The target is a CENP-V/GFA domain-containing protein from Pseudomonadota. The site is a patch made mostly of loops and strands, where hydrophobic side chains sit among acidic residues and exposed backbone groups, and the binder is a nanobody (VHH).

Target sequence: MKDIRLVGGCACGAVRYQCVAEPALVAHCHCRDCQRASGAAMSTVFAVPRATLHRSGQTRTYATRGDSGNPVLRHFCGECGSPLFSEVAILPELQFIRVASLDDPAKVSPTMHIYCHSAQPWGRPLDGLPQFAKMPG

Starting nanobody: EVQLVESGGGLVQAGGSLRLSCAASGFTGPVLGDGWYRQAPGKQRVVVASIFINGVKIYPDSVKGRFTISRDNAKNTVYLQMNSLKPEDTAVYYCAKLEFTGRRLIRHWGQGTQVTVSS

The two are predicted to dock like this:
Amino acid sequence: MKDIRLVGGCACGAVRYQCVAEPALVAHCHCRDCQRASGAAMSTVFAVPRATLHRSGQTRTYATRGDSGNPVLRHFCGECGSPLFSEVAILPELQFIRVASLDDPAKVSPTMHIYCHSAQPWGRPLDGLPQFAKMPG
Amino acid sequence: EVQLVESGGGLVQAGGSLRLSCAASGFTGPVLGDGWYRQAPGKQRVVVASIFINGVKIYPDSVKGRFTISRDNAKNTVYLQMNSLKPEDTAVYYCAKLEFTGRRLIRHWGQGTQVTVSS
Repeated sequence: MKDIRLVGGCACGAVRYQCVAEPALVAHCHCRDCQRASGAAMSTVFAVPRATLHRSGQTRTYATRGDSGNPVLRHFCGECGSPLFSEVAILPELQFIRVASLDDPAKVSPTMHIYCHSAQPWGRPLDGLPQFAKMPG
Repeated sequence: EVQLVESGGGLVQAGGSLRLSCAASGFTGPVLGDGWYRQAPGKQRVVVASIFINGVKIYPDSVKGRFTISRDNAKNTVYLQMNSLKPEDTAVYYCAKLEFTGRRLIRHWGQGTQVTVSS
């Protein structure tokens, strides 16, 4: 797969970003933290190398732990509230970005569902993609 | 239990090559990614190569073009080919694997292998 140009930002335009990369991970995340952070049944994210991300504007941050217990730093626009980025301490080389923040979200395609054990009954995946975290091992 | 065993380190002259191997066993869930990290004396451990479950490879600029990560899923082994080695590459090299156990993401580490590049 080749590098693609990805451009996006918050709803109000105060925070913008671009990168040229092949996304390392593109997934629907059903963990409780992602549900709360998105306000939806799950959050769709993609990951790129942190060094490839160029951005303008200031974000606000919130430090938390995800459902895995690993430290997470979430970035959102302080003006409009749009969630934009996450930094997961266990994956220091990656920047996670909300697919919904892309100008053209169709440029990326999720390939899996993760944390499906936490999926709500009314939000379960029906698309046939591989589901992880349904099994103890 | 999860076990990661590195091999292939040693002493080499500048401009030389080494190939590191990391044999792994004991995972209970899928491995979402493999990596090689290095730690020079007095410095933090930093990533030098990653390969993710979808095959995407990531390298910092300091090693891009010289280092290549690869994986043999049948042997449960990840490799690091290091070419055009420089004295600055001297470090203990660790392999790491990111396991998703169904509830947790866990990064497992090997014991490390010394790479020494003489000028």

All structures and binding outcomes here are computational estimates, and none has been measured. Numbering is sequential along each chain and follows no antibody scheme.

In the starting model, the nanobody's CDR2 lies against the target's E22 to L25 stretch and reaches P49, E93 and L94. CDR3 meets target I90 and L91, along with N70, Y115, F132 and A133. Each variant makes one substitution in the template, meaning the best design so far, and is compared with it.

G33S, in CDR1, is expected to enhance affinity. The glycine has no consistent contact with the target, and the serine only grazes target L91. Nearby, binder F52 gains packing against L91, N54 against A24 and L105 against I90. In exchange, F52 leaves target L25, F100 leaves A133, and the backbone of L105 loses its hydrogen bond to N70. The benefit may come from the loops settling differently, more than from the serine's own contact. S33 becomes part of the template.

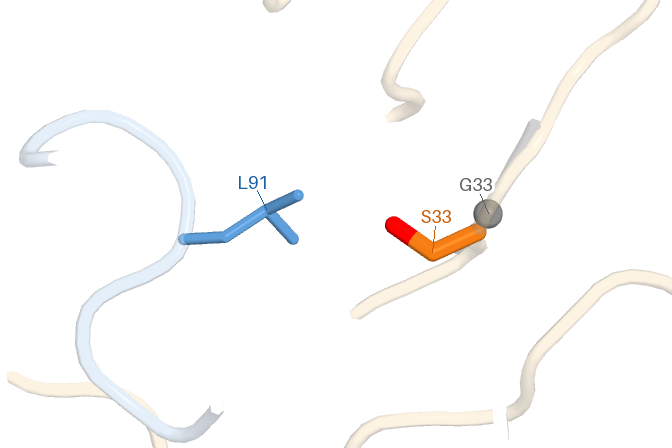
G33S beside target L91, with the old side chain in gray, the new one in orange and target residues in blue. Only one of the repeated predictions is pictured each time, with dashes for its possible hydrogen bonds; the text goes by what most predictions agree on, which may be fewer bonds.

With S33L at the same position, predicted binding is much weaker. The serine's light touch on target L91 gives way to a complex that cannot be modelled reliably. One leucine next to another sounds attractive, but there may be room here for only a small residue. The template keeps serine.

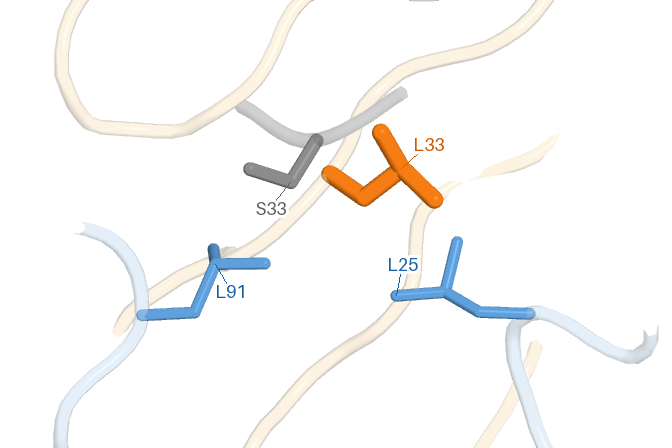
S33L with target L25 and L91.

G102W, in CDR3, leaves predicted binding about the same. The glycine skims target Y115, H117, F132 and A133, whereas the tryptophan rests against M135, and binder F100 regains its contact with A133. The large ring is accommodated, but the extra packing brings no clear net benefit, so G102 stays.

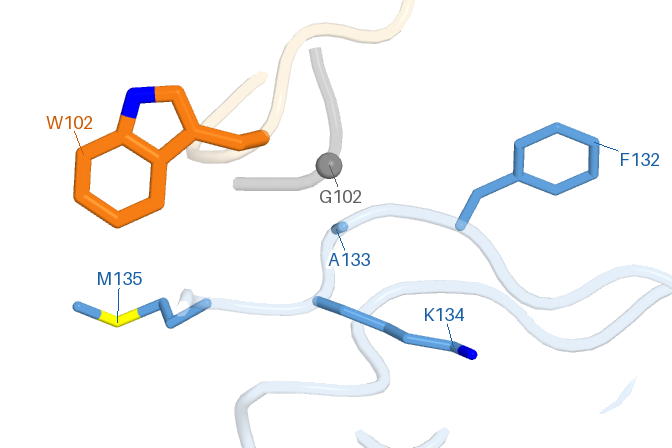
G102W with target F132, A133, K134 and M135.

V56S, in CDR2, is expected to reduce affinity sharply. The valine sits against target E22 and A24, and with serine the nanobody has no dependable placement. Serine is smaller and more polar, so a likely cause is the loss of nonpolar surface covering the alanine and the carbon portion of the glutamate.

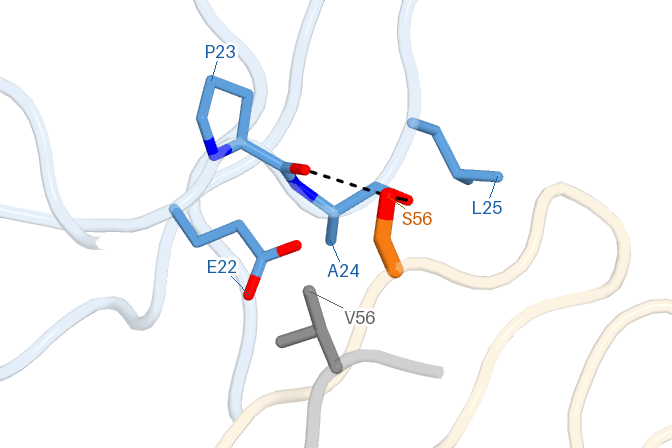
V56S alongside target E22, P23, A24 and L25.

Predicted binding is far weaker for F100W in CDR3. The phenylalanine nestles against target I114, Y115 and F132, a hydrophobic, largely aromatic group well suited to a phenyl ring. The tryptophan variant gives no trustworthy bound structure. Although the substitution keeps an aromatic side chain, the larger double ring probably does not fit the same space.

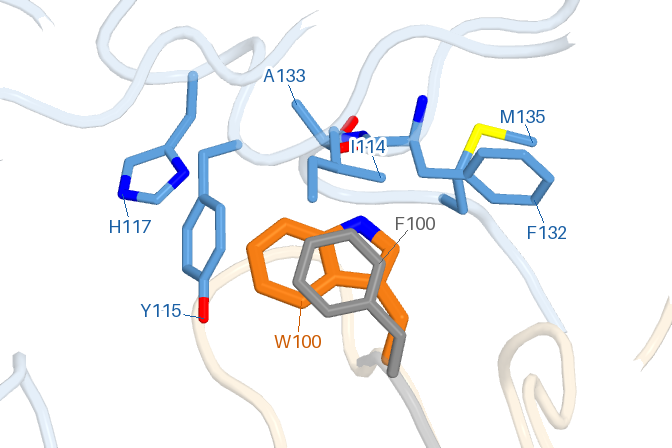
F100W among target I114, Y115, H117, F132, A133 and M135.

L32Y, in CDR1, greatly weakens predicted binding. The leucine has no persistent target contact in this template, and the variant's binding geometry is uncertain, so contacts do not explain the result. Leucine may help shape the loop in a way the bulkier, more polar tyrosine cannot.

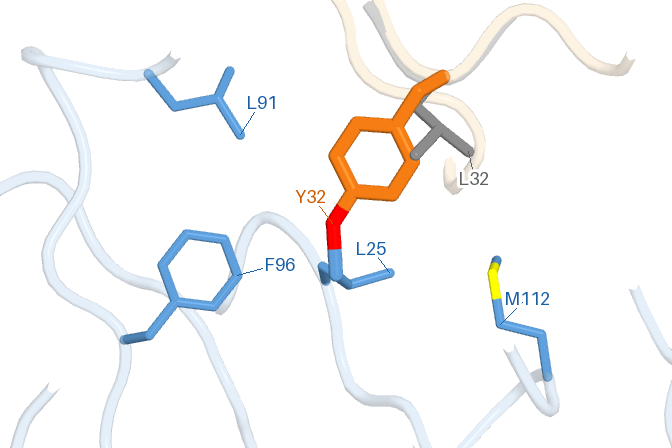
L32Y with target L25, L91, F96 and M112.

In CDR2, N54K is expected to reduce affinity. The asparagine hydrogen-bonds to the backbone of target P23 and lies against A24, while the lysine only brushes E22, P23 and A24. A short amide is well suited to pairing with a nearby backbone. Putting a positive charge near E22 apparently does not make up for losing that interaction.

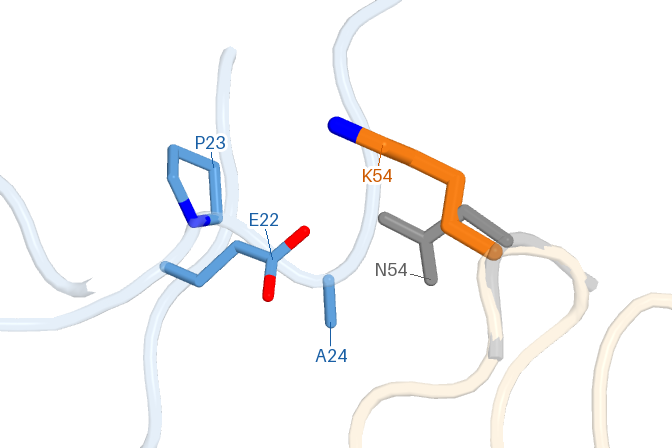
N54K next to target E22, P23 and A24.

R104Y, in CDR3, gives weaker predicted binding. The arginine makes only glancing contact with target S68 and Y115. The tyrosine packs properly against S68, and binder F100 picks up A133, so the contacts alone would suggest a gain. A stiff, bulky ring may carry a cost for the loop that they do not reveal.

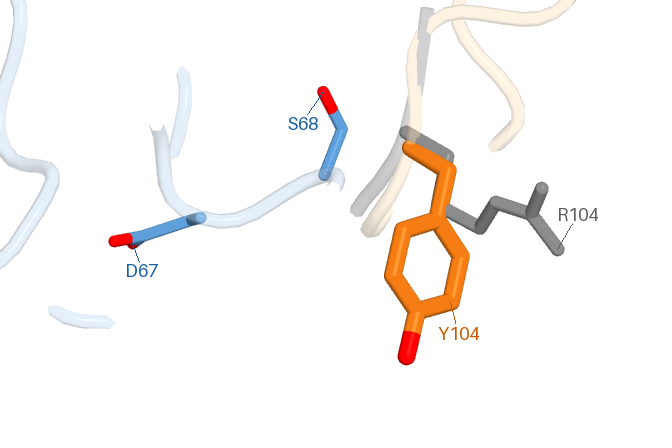
R104Y near target D67 and S68.

Back in CDR1, S33W is expected to reduce affinity substantially. Serine just reaches target L91, and with tryptophan no convincing complex emerges. Together with the leucine result, this suggests a size limit at position 33, which accepts glycine and serine but neither of the large hydrophobic residues tried.

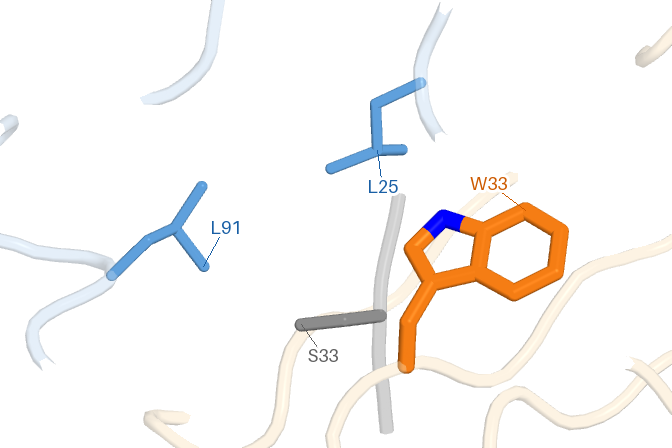
S33W with target L25 and L91.

S50Y, in CDR2, makes predicted binding much weaker. The serine hydroxyl forms a hydrogen bond with target E93, and the tyrosine variant cannot be positioned with confidence. Tyrosine also has a hydroxyl, but carries it much farther from the backbone, so it plausibly overshoots the glutamate and crowds the interface.

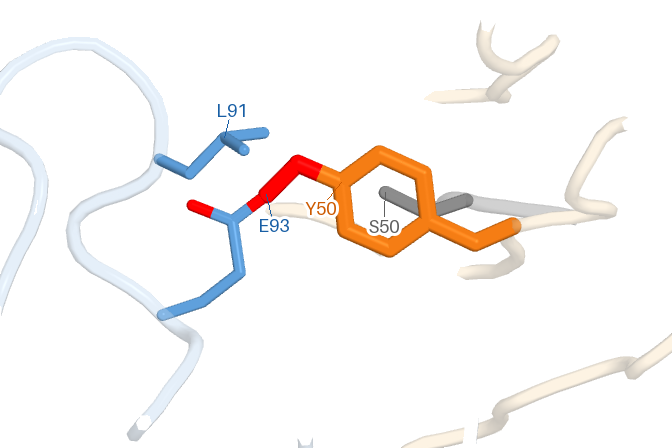
S50Y beside target L91 and E93.

For R103L in CDR3, the expected loss of affinity is large. The arginine both lies against target H117 and hydrogen-bonds to it. Leucine preserves the packing but has no polar group to make the bond. This points to the arginine's polar end as the useful part, although the hydrogen bond and the positive charge disappear together and their effects cannot be separated.

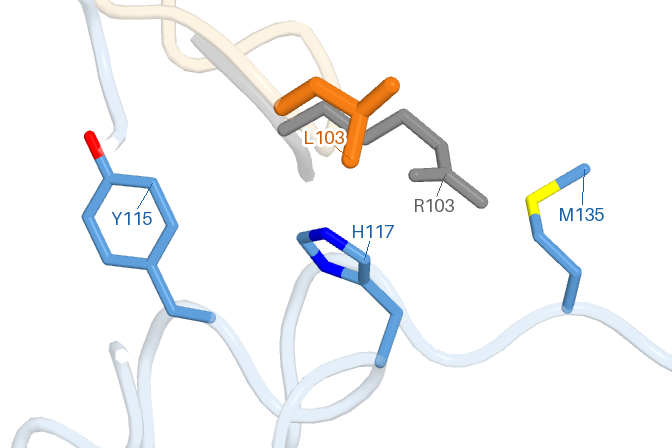
R103L with target Y115, H117 and M135.

S50K is expected to reduce affinity markedly. One might hope to turn the serine's hydrogen bond with target E93 into a salt bridge, but the variant has no reliable bound arrangement. Since lysine and tyrosine both fare badly despite their different chemistry, limited space seems the simplest explanation. The template still carries only G33S.

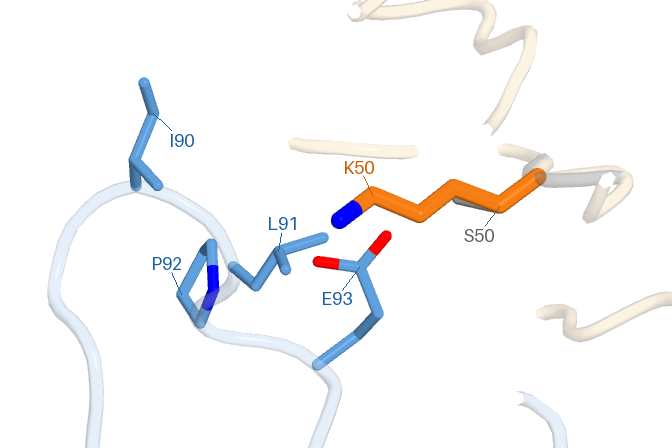
S50K laid onto the template's pose, with target I90, L91, P92 and E93.

With R104G in CDR3, predicted binding is stronger. Glycine stays at the fringe of target S68 and Y115, just as arginine does, and neighboring binder R103 loses its packing against H117. No new contact accounts for the gain. Glycine outperforms arginine here, and arginine outperforms tyrosine, which would fit a loop that benefits from less bulk or more backbone freedom. G104 joins S33 in the template.

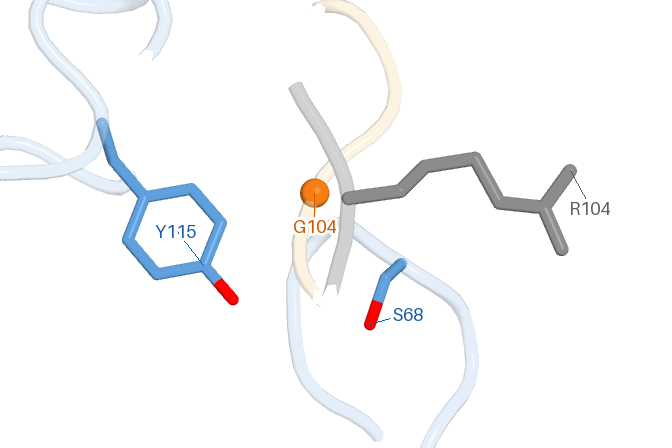
R104G near target S68 and Y115.

G29N, in CDR1, is expected to leave affinity essentially unchanged. Neither residue makes a lasting contact with the target, so the added amide seems to have nothing to engage. The template retains glycine.

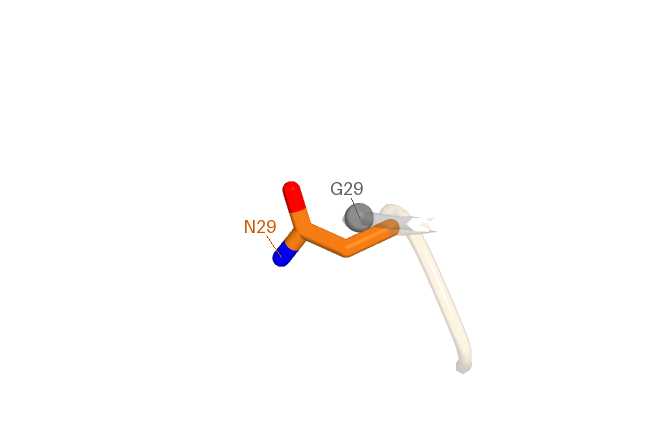
G29N, with no target residue close enough to be drawn.

R107K, in CDR3, is expected to enhance affinity. In the template, the arginine hydrogen-bonds to the backbone of target I90. Lysine keeps that bond and also packs against I90. Elsewhere, binder S50 adds packing with target E93, while L105 loses its contact with I90. The slimmer lysine may be better able to lay its carbon chain along the isoleucine while its amino group reaches the backbone. K107 is carried forward with S33 and G104.

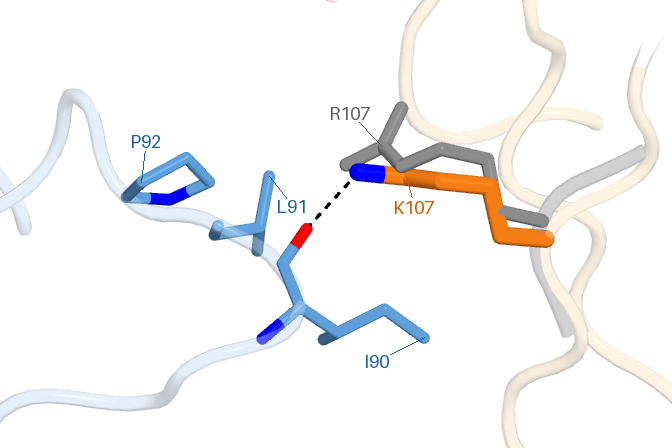
R107K with target I90, L91 and P92.

L98V, also in CDR3, makes no appreciable difference to predicted binding. Leucine presses against target I90 and L91, and the shorter valine scarcely reaches them. Meanwhile, the backbone of binder L105 recovers its hydrogen bond to target N70, which may offset the looser packing. L98 remains in the template.

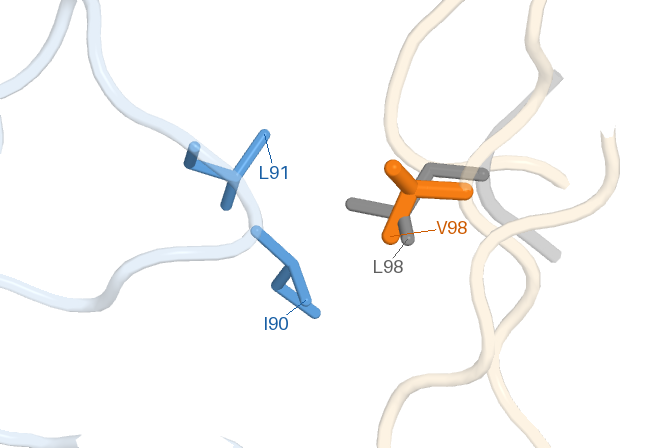
L98V beside target I90 and L91.

Predicted binding is weaker with F52Y in CDR2. The phenylalanine sits among target A24, L91, E93 and L94. Tyrosine keeps the hydrophobic contacts and swaps packing against E93 for a hydrogen bond to it, while binder S50 loses its own packing with that glutamate. The new bond may not repay the cost of burying a hydroxyl, or it may disturb the existing fit between S50 and E93.

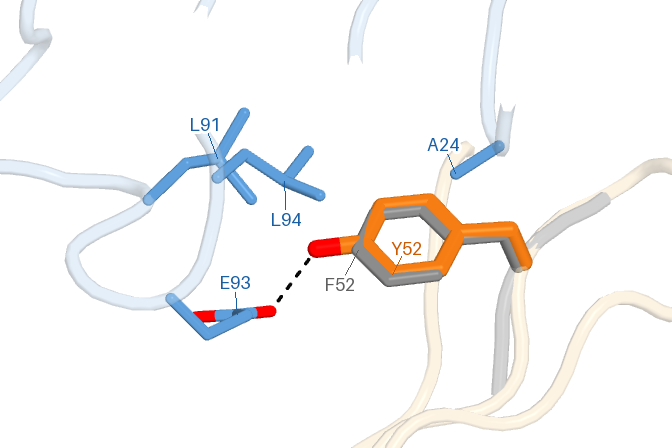
F52Y among target A24, L91, E93 and L94.

N54M is expected to reduce affinity by a wide margin. In this template, the asparagine hydrogen-bonds to the backbone of target P23 and A24 and also rests on A24. Methionine cannot reproduce those bonds and makes only faint contact with P23, A24 and L25. As with lysine, a longer side chain seems a poor substitute for an amide that matches the target backbone.

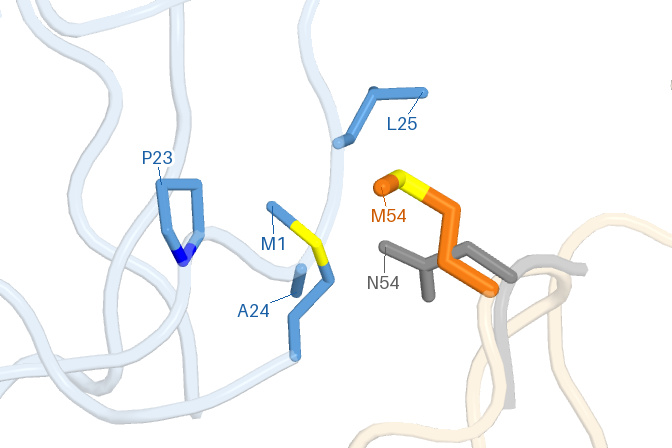
N54M with target M1, P23, A24 and L25.

The best design overall is G33S/R104G/R107K. Its predicted binding is much stronger than that of the starting nanobody, and its interface is modelled with confidence.

Final nanobody: EVQLVESGGGLVQAGGSLRLSCAASGFTGPVLSDGWYRQAPGKQRVVVASIFINGVKIYPDSVKGRFTISRDNAKNTVYLQMNSLKPEDTAVYYCAKLEFTGRGLIKHWGQGTQVTVSS

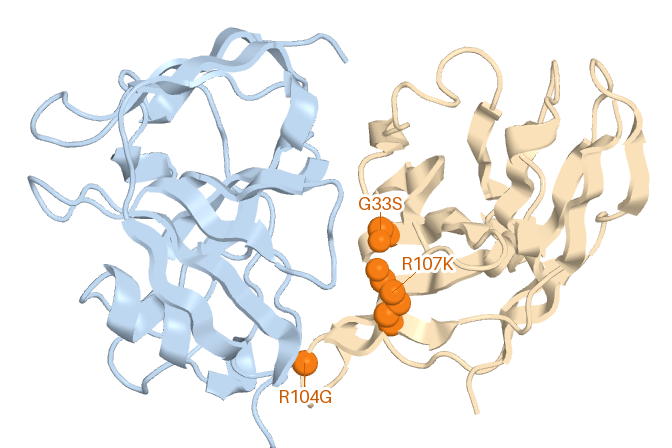
The final complex, with the target in pale blue, the nanobody in pale orange and the side chains that differ from the start as orange spheres.

For this target, the predictions favor a closely fitted CDR2. That means a small hydroxyl at binder position 50 for target E93, a plain phenyl ring at 52 for A24, L91 and L94, a short amide at 54 for the P23 and A24 backbone, and a compact hydrophobic residue at 56 over E22 and A24. Binder P30, V47, I58 and L105 also contact the target in the final model, but no variant tests them.

In CDR3, the predictions favor phenylalanine at 100 against target I114 and F132, glycine at 104, and lysine at 107 to engage I90. Either leucine or valine serves at 98. Arginine at 103 is strongly preferred to leucine, even though its contact with target H117 is not a steady feature of the final model. In CDR1, serine is the best residue tried at 33, and leucine is worth keeping at 32, where it ends up against target L25.

The changes to avoid, by these predictions, are added bulk at binder positions 32, 33, 50 and 100, tyrosine at 52 or 104, serine at 56, and loss of the polar groups of N54 and R103. The models favor modest side chains that preserve the existing fit, and an extra contact or hydrogen bond does not by itself mean stronger predicted binding.